Target, a KANL3/Tex30 alpha/beta hydrolase-like domain-containing protein from bacteria: MAGGHSFSGRMTSNAAAEAPLPNVQGIVFFSFPLHPAGKPGVERADHLDEVTVPMLFLSGTRDDLGHLDLLEPVVEKHPQATLHLIETADHGFKILKRTRKSDEDVYAELARVLVQWTTQIS

Starting minibinder, 84 residues: QPLSARERARRIADRVARELPPELRQVPPRIEVDEDDGRATVRLSDIDGRTVSLDAGASESLIERAIQRRYASNARKLEERRRQ

Predicted complex (target, then binder):
Amino acid sequence: MAGGHSFSGRMTSNAAAEAPLPNVQGIVFFSFPLHPAGKPGVERADHLDEVTVPMLFLSGTRDDLGHLDLLEPVVEKHPQATLHLIETADHGFKILKRTRKSDEDVYAELARVLVQWTTQIS
Amino acid sequence: QPLSARERARRIADRVARELPPELRQVPPRIEVDEDDGRATVRLSDIDGRTVSLDAGASESLIERAIQRRYASNARKLEERRRQ
């Protein structure tokens, strides 16, 4: 697996779009940075059309750099892409404990979903 | 006895279906619940198999909105197919 949080994850997908990454079976994005805060847009995802491996998007519902109304259609375009939403999480996966219903640690949720996904694409 | 994750997701989906306008509810999304080690994930797929997932214990409003967006995706794709 390859990937990363924010900018480093997007740069991994830029590299994969230019040429296949050796021994990489999928790419995971922790908070894909689709647009700057306050400047909605989708052009930072244009290169994903050239990515040929499965992609997992782990994104918070309060992420100011990836508004769901924009991110969900972007992910939807790619048959091998999956989006998982983390309730109340922001760009850094900071949650709102008062409103989040789950008692699971947010990093435990991320790890559990990642493992499930890697099993599915294997 | 508490509802299973699958029963809870189905109850929420039934409420969404009752409240949507007819033009948005023609094709319901596929709803699946995957259970693992005491936790559950809801996966919502549109007519093309495009999937969004979230924790099955998430708030009802989050699950409702996710289901509504999958209905909207289906409605949009049906309209696009009619133009072809």
């Amino acid at each position: 697996m390859a990937g990363g949080h924010s900018f480093s994850g997007r740069m991994t997908s830029n590299a994969a779009a230019e040429a296949p990454l050796p021994n990489v079976q999928g790419i995971v994005f922790f908070s894909f940075p689709l647009h700057p805060a306050g400047k909605p847009g989708v052009e930072r995802a244009d290169h994903l059309d050239e990515v040929t491996v499965p992609m997992l998007f782990l994104s918070g519902t309060r992420d100011d750099l990836g508004h769901l109304d924009l991110l969900e259609p972007v992910v939807e375009k790619h048959p091998q892409a999956t989006l998982h939403l983390i309730e109340t999480a922001d760009h850094g996966f900071k949650i709102l404990k008062r409103t989040r219903k789950s008692d699971e640690d947010v990093y435990a949720e991320l790890a559990r979903v990642l493992v499930q996904w890697t099993t599915q694409i294997s | 006895q508490p509802l299973s994750a699958r029963e809870r997701a189905r109850r929420i989906a039934d409420r969404v279906a009752r409240e949507l306008p007819p033009e948005l509810r023609q094709v319901p999304p596929r709803i699946e619940v995957d259970e693992d080690d005491g936790r559950a994930t809801v996966r919502l797929s549109d007519i093309d198999g495009r999937t969004v997932s979230l924790d099955a214990g998430a708030s009802e409003s989050l699950i409702e909105r996710a289901i509504q967006r999958r209905y909207a995706s289906n409605a949009r794709k049906l309209e696009e197919r009619r133009r072809q």

The site centres on a target strand, Ala81 to Leu85, which pairs with the binder's third strand. On one side lies a target helix bearing Glu72 and Glu76; on the other lie target Asp103 and Glu104 in a loop and Arg112 in a helix. All structures and outcomes here are inferred from a predictive model, not measured. Each design modifies the incumbent, the best sequence so far, and residues are the binder's unless assigned to the target.

## Design 1

Arg39Asp alters a loop residue that forms a salt bridge with target Asp103, and Leu62Ala shortens a helix residue resting on target Thr61 and Glu87. In simulations, the variant is predicted to bind far less favorably than the incumbent. No reliable pose emerges, and either replacement could be responsible.

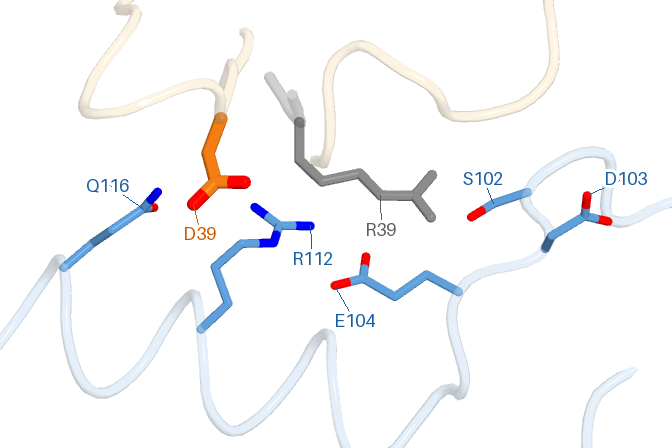
Arg39Asp, old side chain gray and new orange, with target residues including Asp103, Glu104 and Arg112 in blue. Dashes in these pictures mark polar contacts in a single prediction; some don't hold up in repeat predictions, and the text doesn't count them.

## Design 2

Arg39Asp alone removes the arginine that pairs with target Asp103 and lies against target Glu104 and Arg112. The swap is predicted to weaken binding, and the pose is uncertain. In this sequence, another carboxylate near the acidic loop may be unwelcome. The milder loss suggests that Leu62Ala carries its own cost.

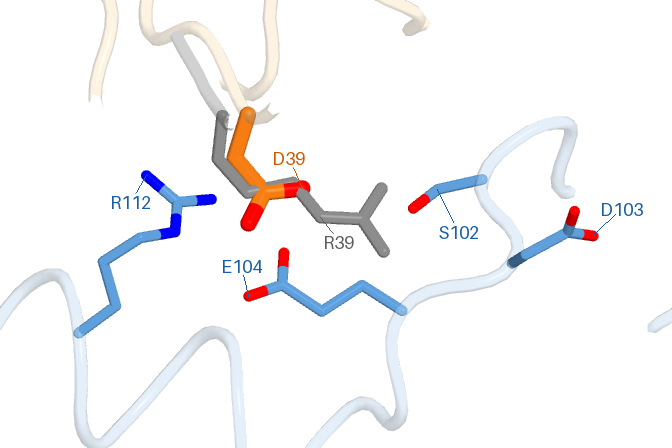
Arg39Asp with target Asp103, Glu104 and Arg112.

## Design 3

Val52Gly removes a third-strand side chain touching target Glu72, Leu83 and Leu85. The variant is expected to bind about as well as the incumbent, which stays. Glycine only grazes the target strand, but new salt bridges from Arg65 and Arg69 to the acidic helix may compensate.

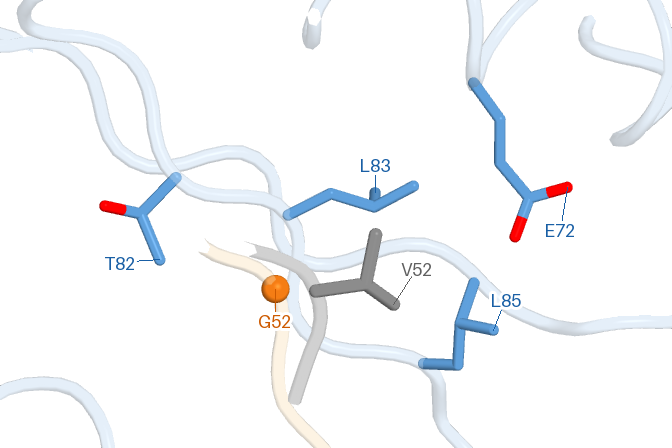
Val52Gly with target Glu72, Leu83 and Leu85.

## Design 4

Gln26Pro changes a loop residue without steady contacts, Asp36Ala one that brushes target Arg112 and Gln116, and Thr51Val a strand residue grazing target Thr82 and Leu83. In the modelled complex, the variant is predicted to bind more favorably, and all three carry forward. Val51 rests on target Thr82 and gains backbone hydrogen bonding to target Leu83. Valine's preference for strands may firm the pairing, though its contribution is not isolated.

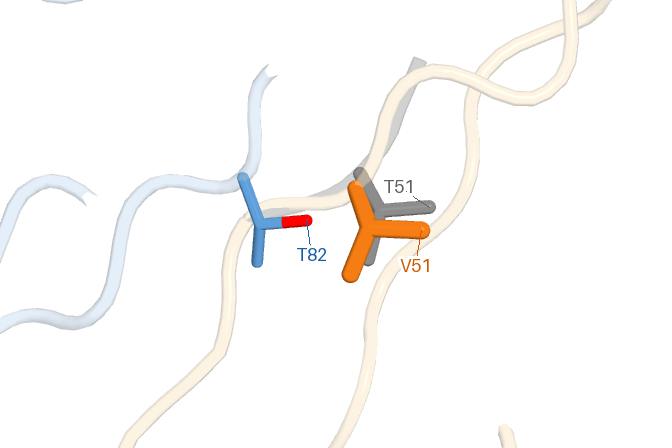
Thr51Val with target Thr82.

## Design 5

Ala58Val, Leu62Phe and Arg69Tyr come together. Ala58 skims target Glu87, Leu62 sits on target Thr61 and Glu87, and Arg69 pairs with target Glu72. These swaps are predicted to leave a much weaker binder, with no dependable pose. Crowding and a lost salt bridge are both plausible causes.

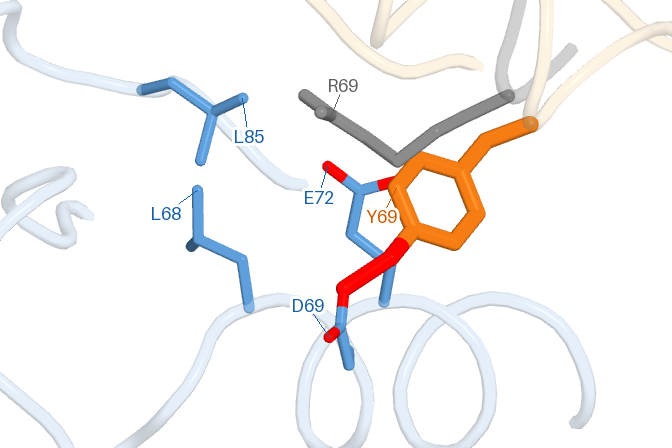
Arg69Tyr with target Leu68, Asp69 and Glu72.

## Design 6

Arg39Asp, made in the updated incumbent, again removes the partner of target Asp103. Predicted binding is far worse. The binder cannot be placed reliably, but charge repulsion is plausible, since Asp55 already lies near target Glu104.

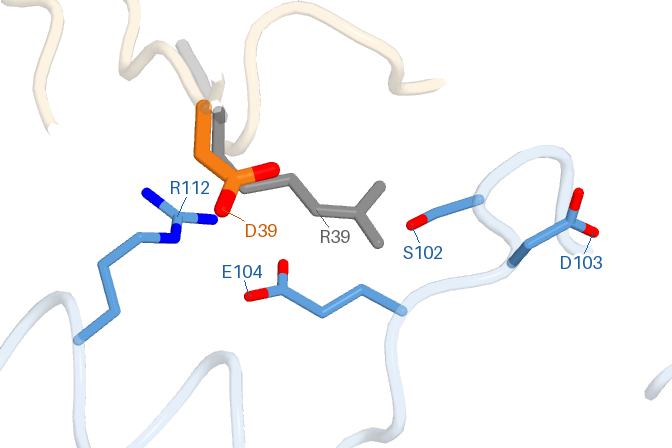
Arg39Asp with target Ser102, Asp103 and Glu104.

## Design 7

Arg43His replaces a second-strand residue that just reaches target Gln120. The variant is computed to bind about as favorably as the incumbent and is not adopted. Histidine makes no lasting contact, suggesting a peripheral position.

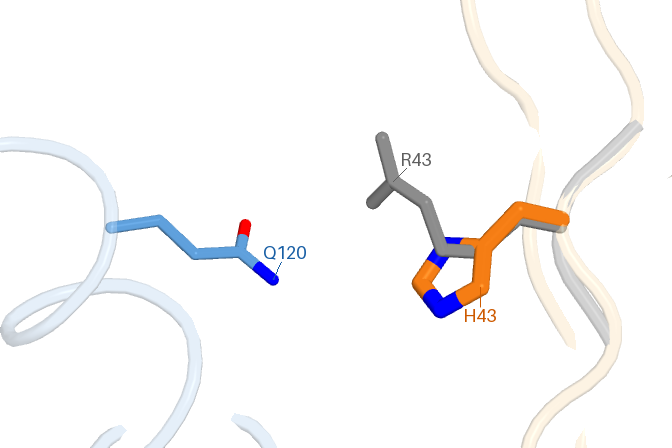
Arg43His with target Gln120.

## Design 8

Arg69Lys and Arg70Tyr alter second-helix residues that form salt bridges with target Glu72 and Glu76, respectively. Swapping them in is expected to weaken binding greatly. The model settles on no pose. Tyrosine gives up a charge and lysine has shorter reach, so either may spoil the match with the acidic helix.

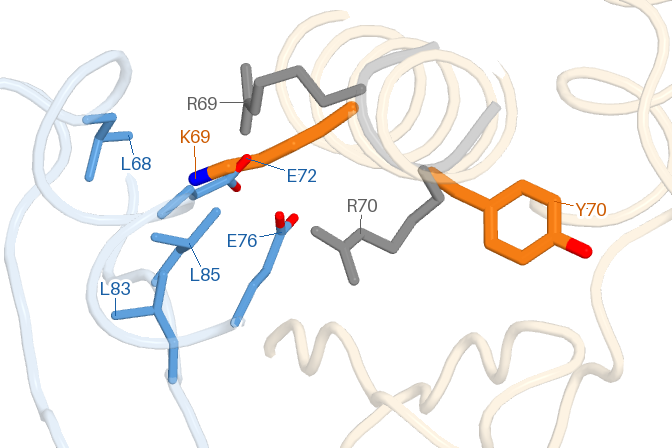
Arg69Lys and Arg70Tyr, laid onto the earlier design's pose, with target Glu72 and Glu76.

## Design 9

Ser53Leu changes the middle of the paired strand, where serine hydrogen-bonds to target His84 and its backbone pairs with target Leu83 and Leu85. Relative to the incumbent, predicted binding is far worse, and the pose is unresolved. Leucine lacks the hydroxyl, and its bulk may force the strands apart.

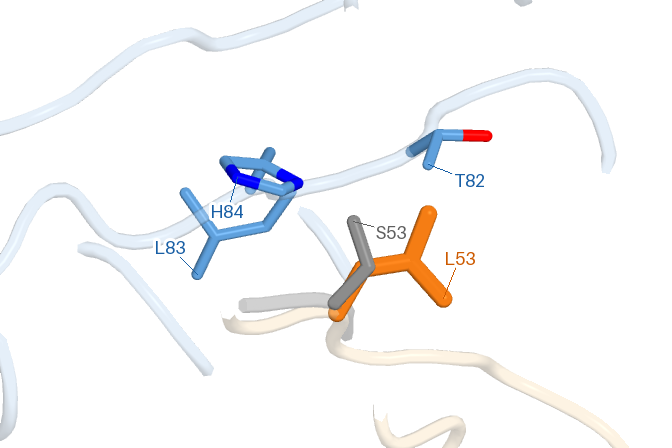
Ser53Leu with target Thr82, Leu83 and His84.

## Design 10

Asp55Arg reverses a third-strand charge that pairs with target Arg112 but sits near target Glu104 and Glu109. The variant is predicted to bind more favorably and becomes the incumbent. Arg55 forms a salt bridge with target Glu87 and leans on target Ser102. A cation probably suits this largely acidic neighbourhood, despite nearby target Arg100.

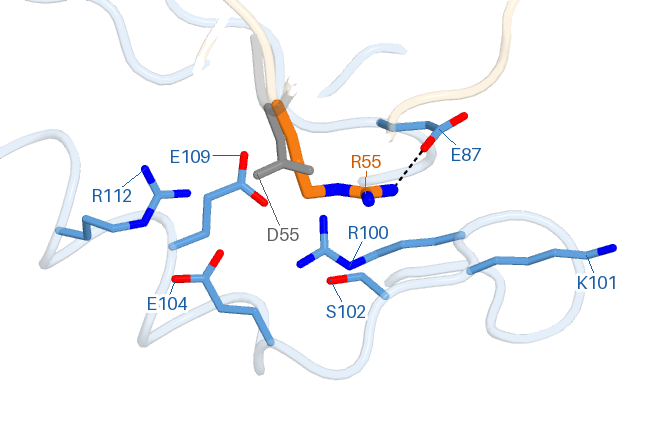
Asp55Arg with target Glu87, Arg100, Ser102 and Glu104.

## Design 11

Arg76Tyr replaces a second-helix partner of target Glu76. The swap is predicted to leave a much weaker binder. Tyrosine finds no steady contact, so the lost salt bridge is the likely cause, even though Arg55 gains a hydrogen bond to the target backbone.

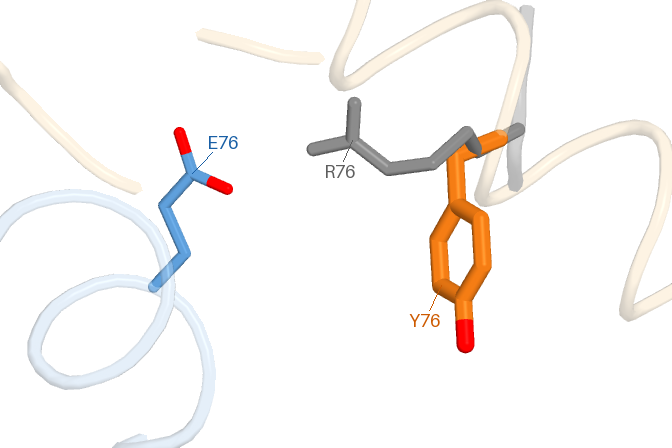
Binder Arg76Tyr with target Glu76.

## Design 12

Arg39Asp, Ser53Thr and Ser73Arg are combined. Arg39 pairs with target Asp103 and Glu104, while the serines hydrogen-bond to target His84 and Glu76, respectively. The variant is expected to bind worse than the incumbent.

Thr53 keeps serine's hydrogen bonds, and Arg73 pairs with target Glu72 and Glu76. However, Asp39 faces the like charge of target Glu104, and Arg55 loses its bridge to target Glu87. These costs may outweigh the gains, but no single replacement can be blamed.

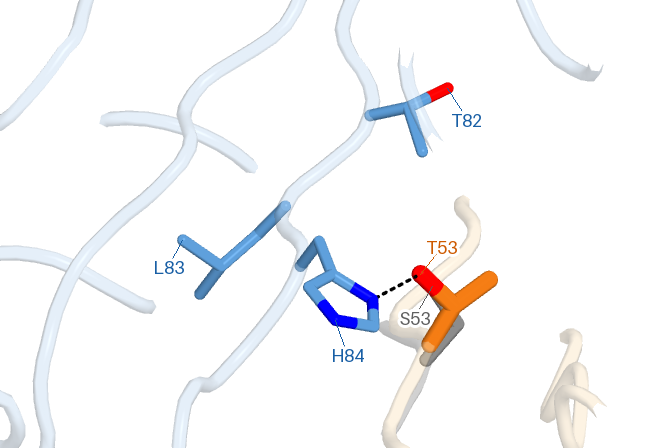
Ser53Thr with target Thr82, Leu83 and His84.

## Design 13

Ser73Val removes a second-helix hydroxyl bonded to target Glu76. In simulations, the variant is predicted to bind about as favorably as the incumbent, which stays. Valine lies against the same glutamate, perhaps trading a hydrogen bond for packing of similar worth.

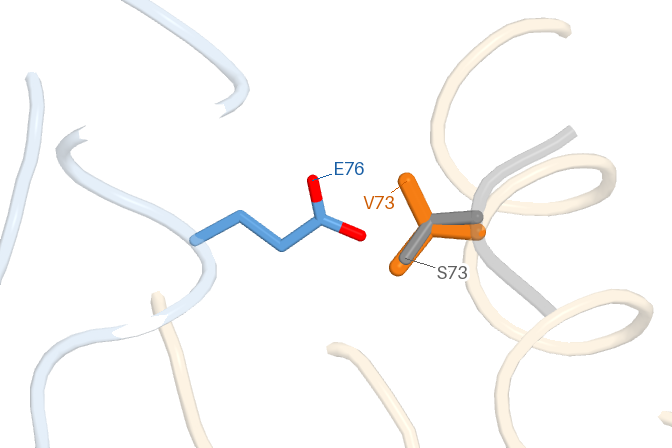
Ser73Val with target Glu76.

## Design 14

Ala58Gly trims a loop residue in slight contact with target Glu87. The swap is predicted to weaken binding greatly, and no trustworthy pose results. So slight a contact does not explain the loss; glycine may loosen the turn into the second helix.

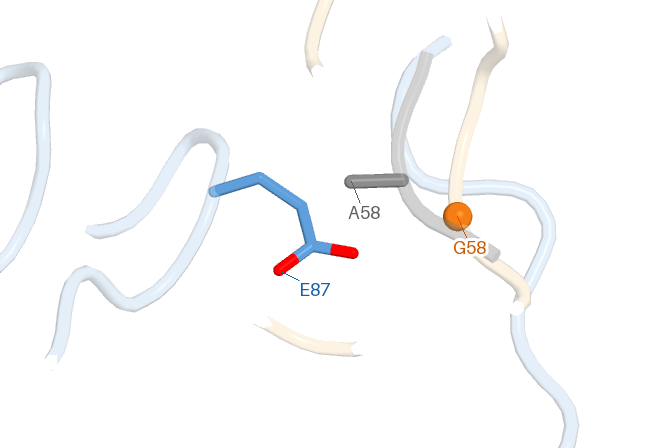
Ala58Gly with target Glu87.

## Design 15

Ala36Glu alters a loop residue skimming target Gln116, and Leu54Tyr a strand residue lightly touching target His84 and Leu85. Relative to the incumbent, modelled binding is far worse. Both new side chains remain marginal contacts, while Arg55 loses target Glu87 and Ser102, and Leu62 loses target Thr61. The harm may therefore be indirect, through displaced neighbours.

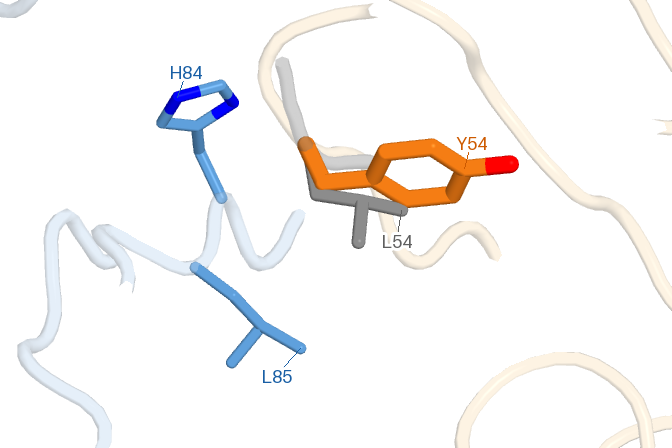
Leu54Tyr with target His84 and Leu85.

## Design 16

Asp34Leu changes a first-strand residue grazing target Gln120, and Ser73Val again removes the hydrogen bond to target Glu76. The variant is computed to bind more favorably, and both carry forward. Leu34 lightly touches target Gln116 and Gln120, while Arg69 gains a salt bridge to target Glu76.

Since Ser73Val alone is about neutral, Asp34Leu seems to make the difference, alone or in combination. Its sparse contacts explain little, though shedding negative charge may help.

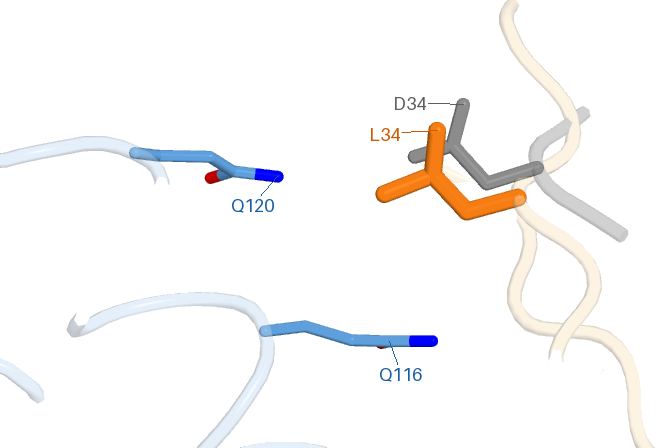
Asp34Leu with target Gln116 and Gln120.

## Design 17

Glu19Arg in the first helix and Ser45Thr in the second strand alter residues without steady target contacts, while Arg39Asp removes the bridge to target Asp103. The swaps are predicted to give a stronger binder, and all three are kept.

Arg19 and Thr45 stay off the interface. Asp39 hydrogen-bonds to target Ser102 and, through backbone, to target Arg112, although target Glu104 remains close. Leu34 and Thr41 engage target Gln116. With acids now gone from positions 19, 34 and 55, Asp39 may be easier to accommodate, but the gain cannot be assigned to it.

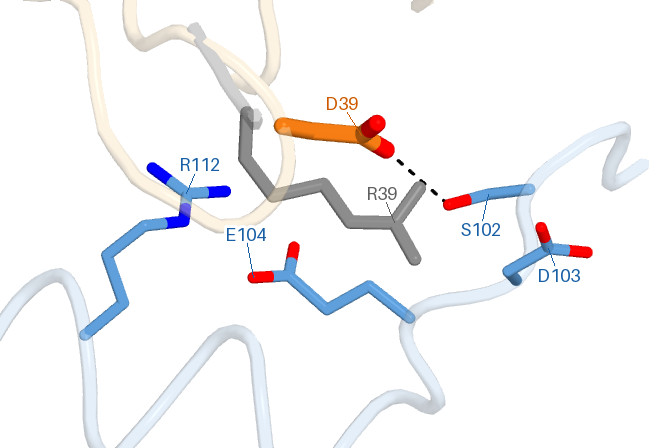
Arg39Asp with target Ser102, Glu104 and Arg112.

## Design 18

Ser53Arg puts a long cation in place of the serine bonded to target His84. The variant is expected to bind far worse than the incumbent and has no reliable pose. As leucine also fares badly while threonine preserves the bonds, this position probably needs a small hydroxyl-bearing side chain.

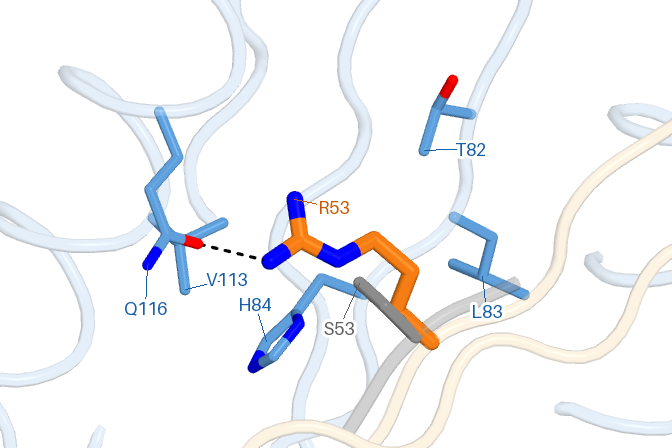
Ser53Arg with target His84, Val113 and Gln116.

## Design 19

Arg50Phe replaces a third-strand residue that hydrogen-bonds to the backbone of target Glu76, Lys77 and His78. In simulations, the variant is predicted to bind more favorably, and it becomes the incumbent.

Phe50 nestles against target Val75, Glu76, Ala81 and Leu83. New backbone hydrogen bonds join it to target Pro79 and join Val51 to target Ala81. The ring probably covers a largely nonpolar patch while letting the strand pairing lengthen.

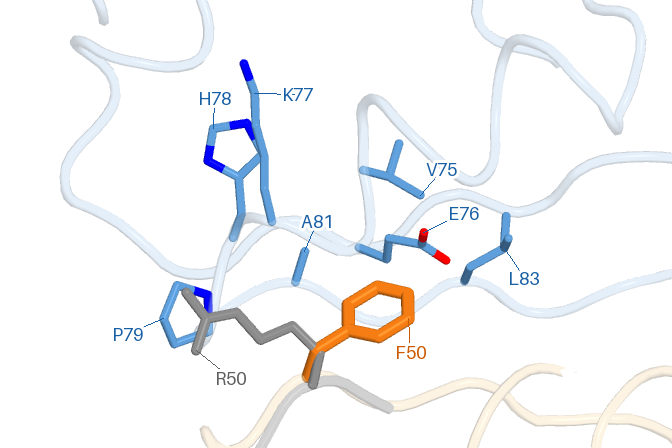
Arg50Phe with target Val75, Pro79, Ala81 and Leu83.

## What the target favors

The best design overall is design 19: QPLSARERARRIADRVARRLPPELRPVPPRIEVLEADGDATVRLTDIDGFVVSLRAGASESLIERAIQRRYAVNARKLEERRRQ

It carries Glu19Arg, Gln26Pro, Asp34Leu, Asp36Ala, Arg39Asp, Ser45Thr, Arg50Phe, Thr51Val, Asp55Arg and Ser73Val. Its interface is confidently modelled, and its predicted binding is far better than that of the start.

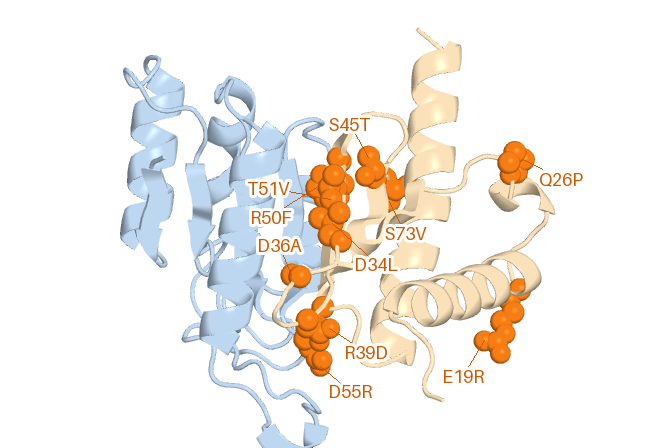
The final complex, target pale blue and binder pale orange, with side chains that differ from the start as orange spheres.

The predictions favor a binder strand paired along target Ala81 to Leu85, with an aromatic ring at position 50, valine at 51, a small hydrogen-bonding residue at 53 and a cation at 55. They also favor a helix presenting Arg69, Arg70 and Arg76 to target Glu72 and Glu76, with Ala58 and Leu62 retained beside target Glu87, and a nonpolar residue at 34 near target Gln116.

They disfavor bulk at 53, glycine at 58 and tyrosine in place of the helix arginines, although only at 76 is that last replacement tested alone. Positions 43, 52 and 73 appear more tolerant, and the charge that suits position 39 seems to depend on the rest of the binder.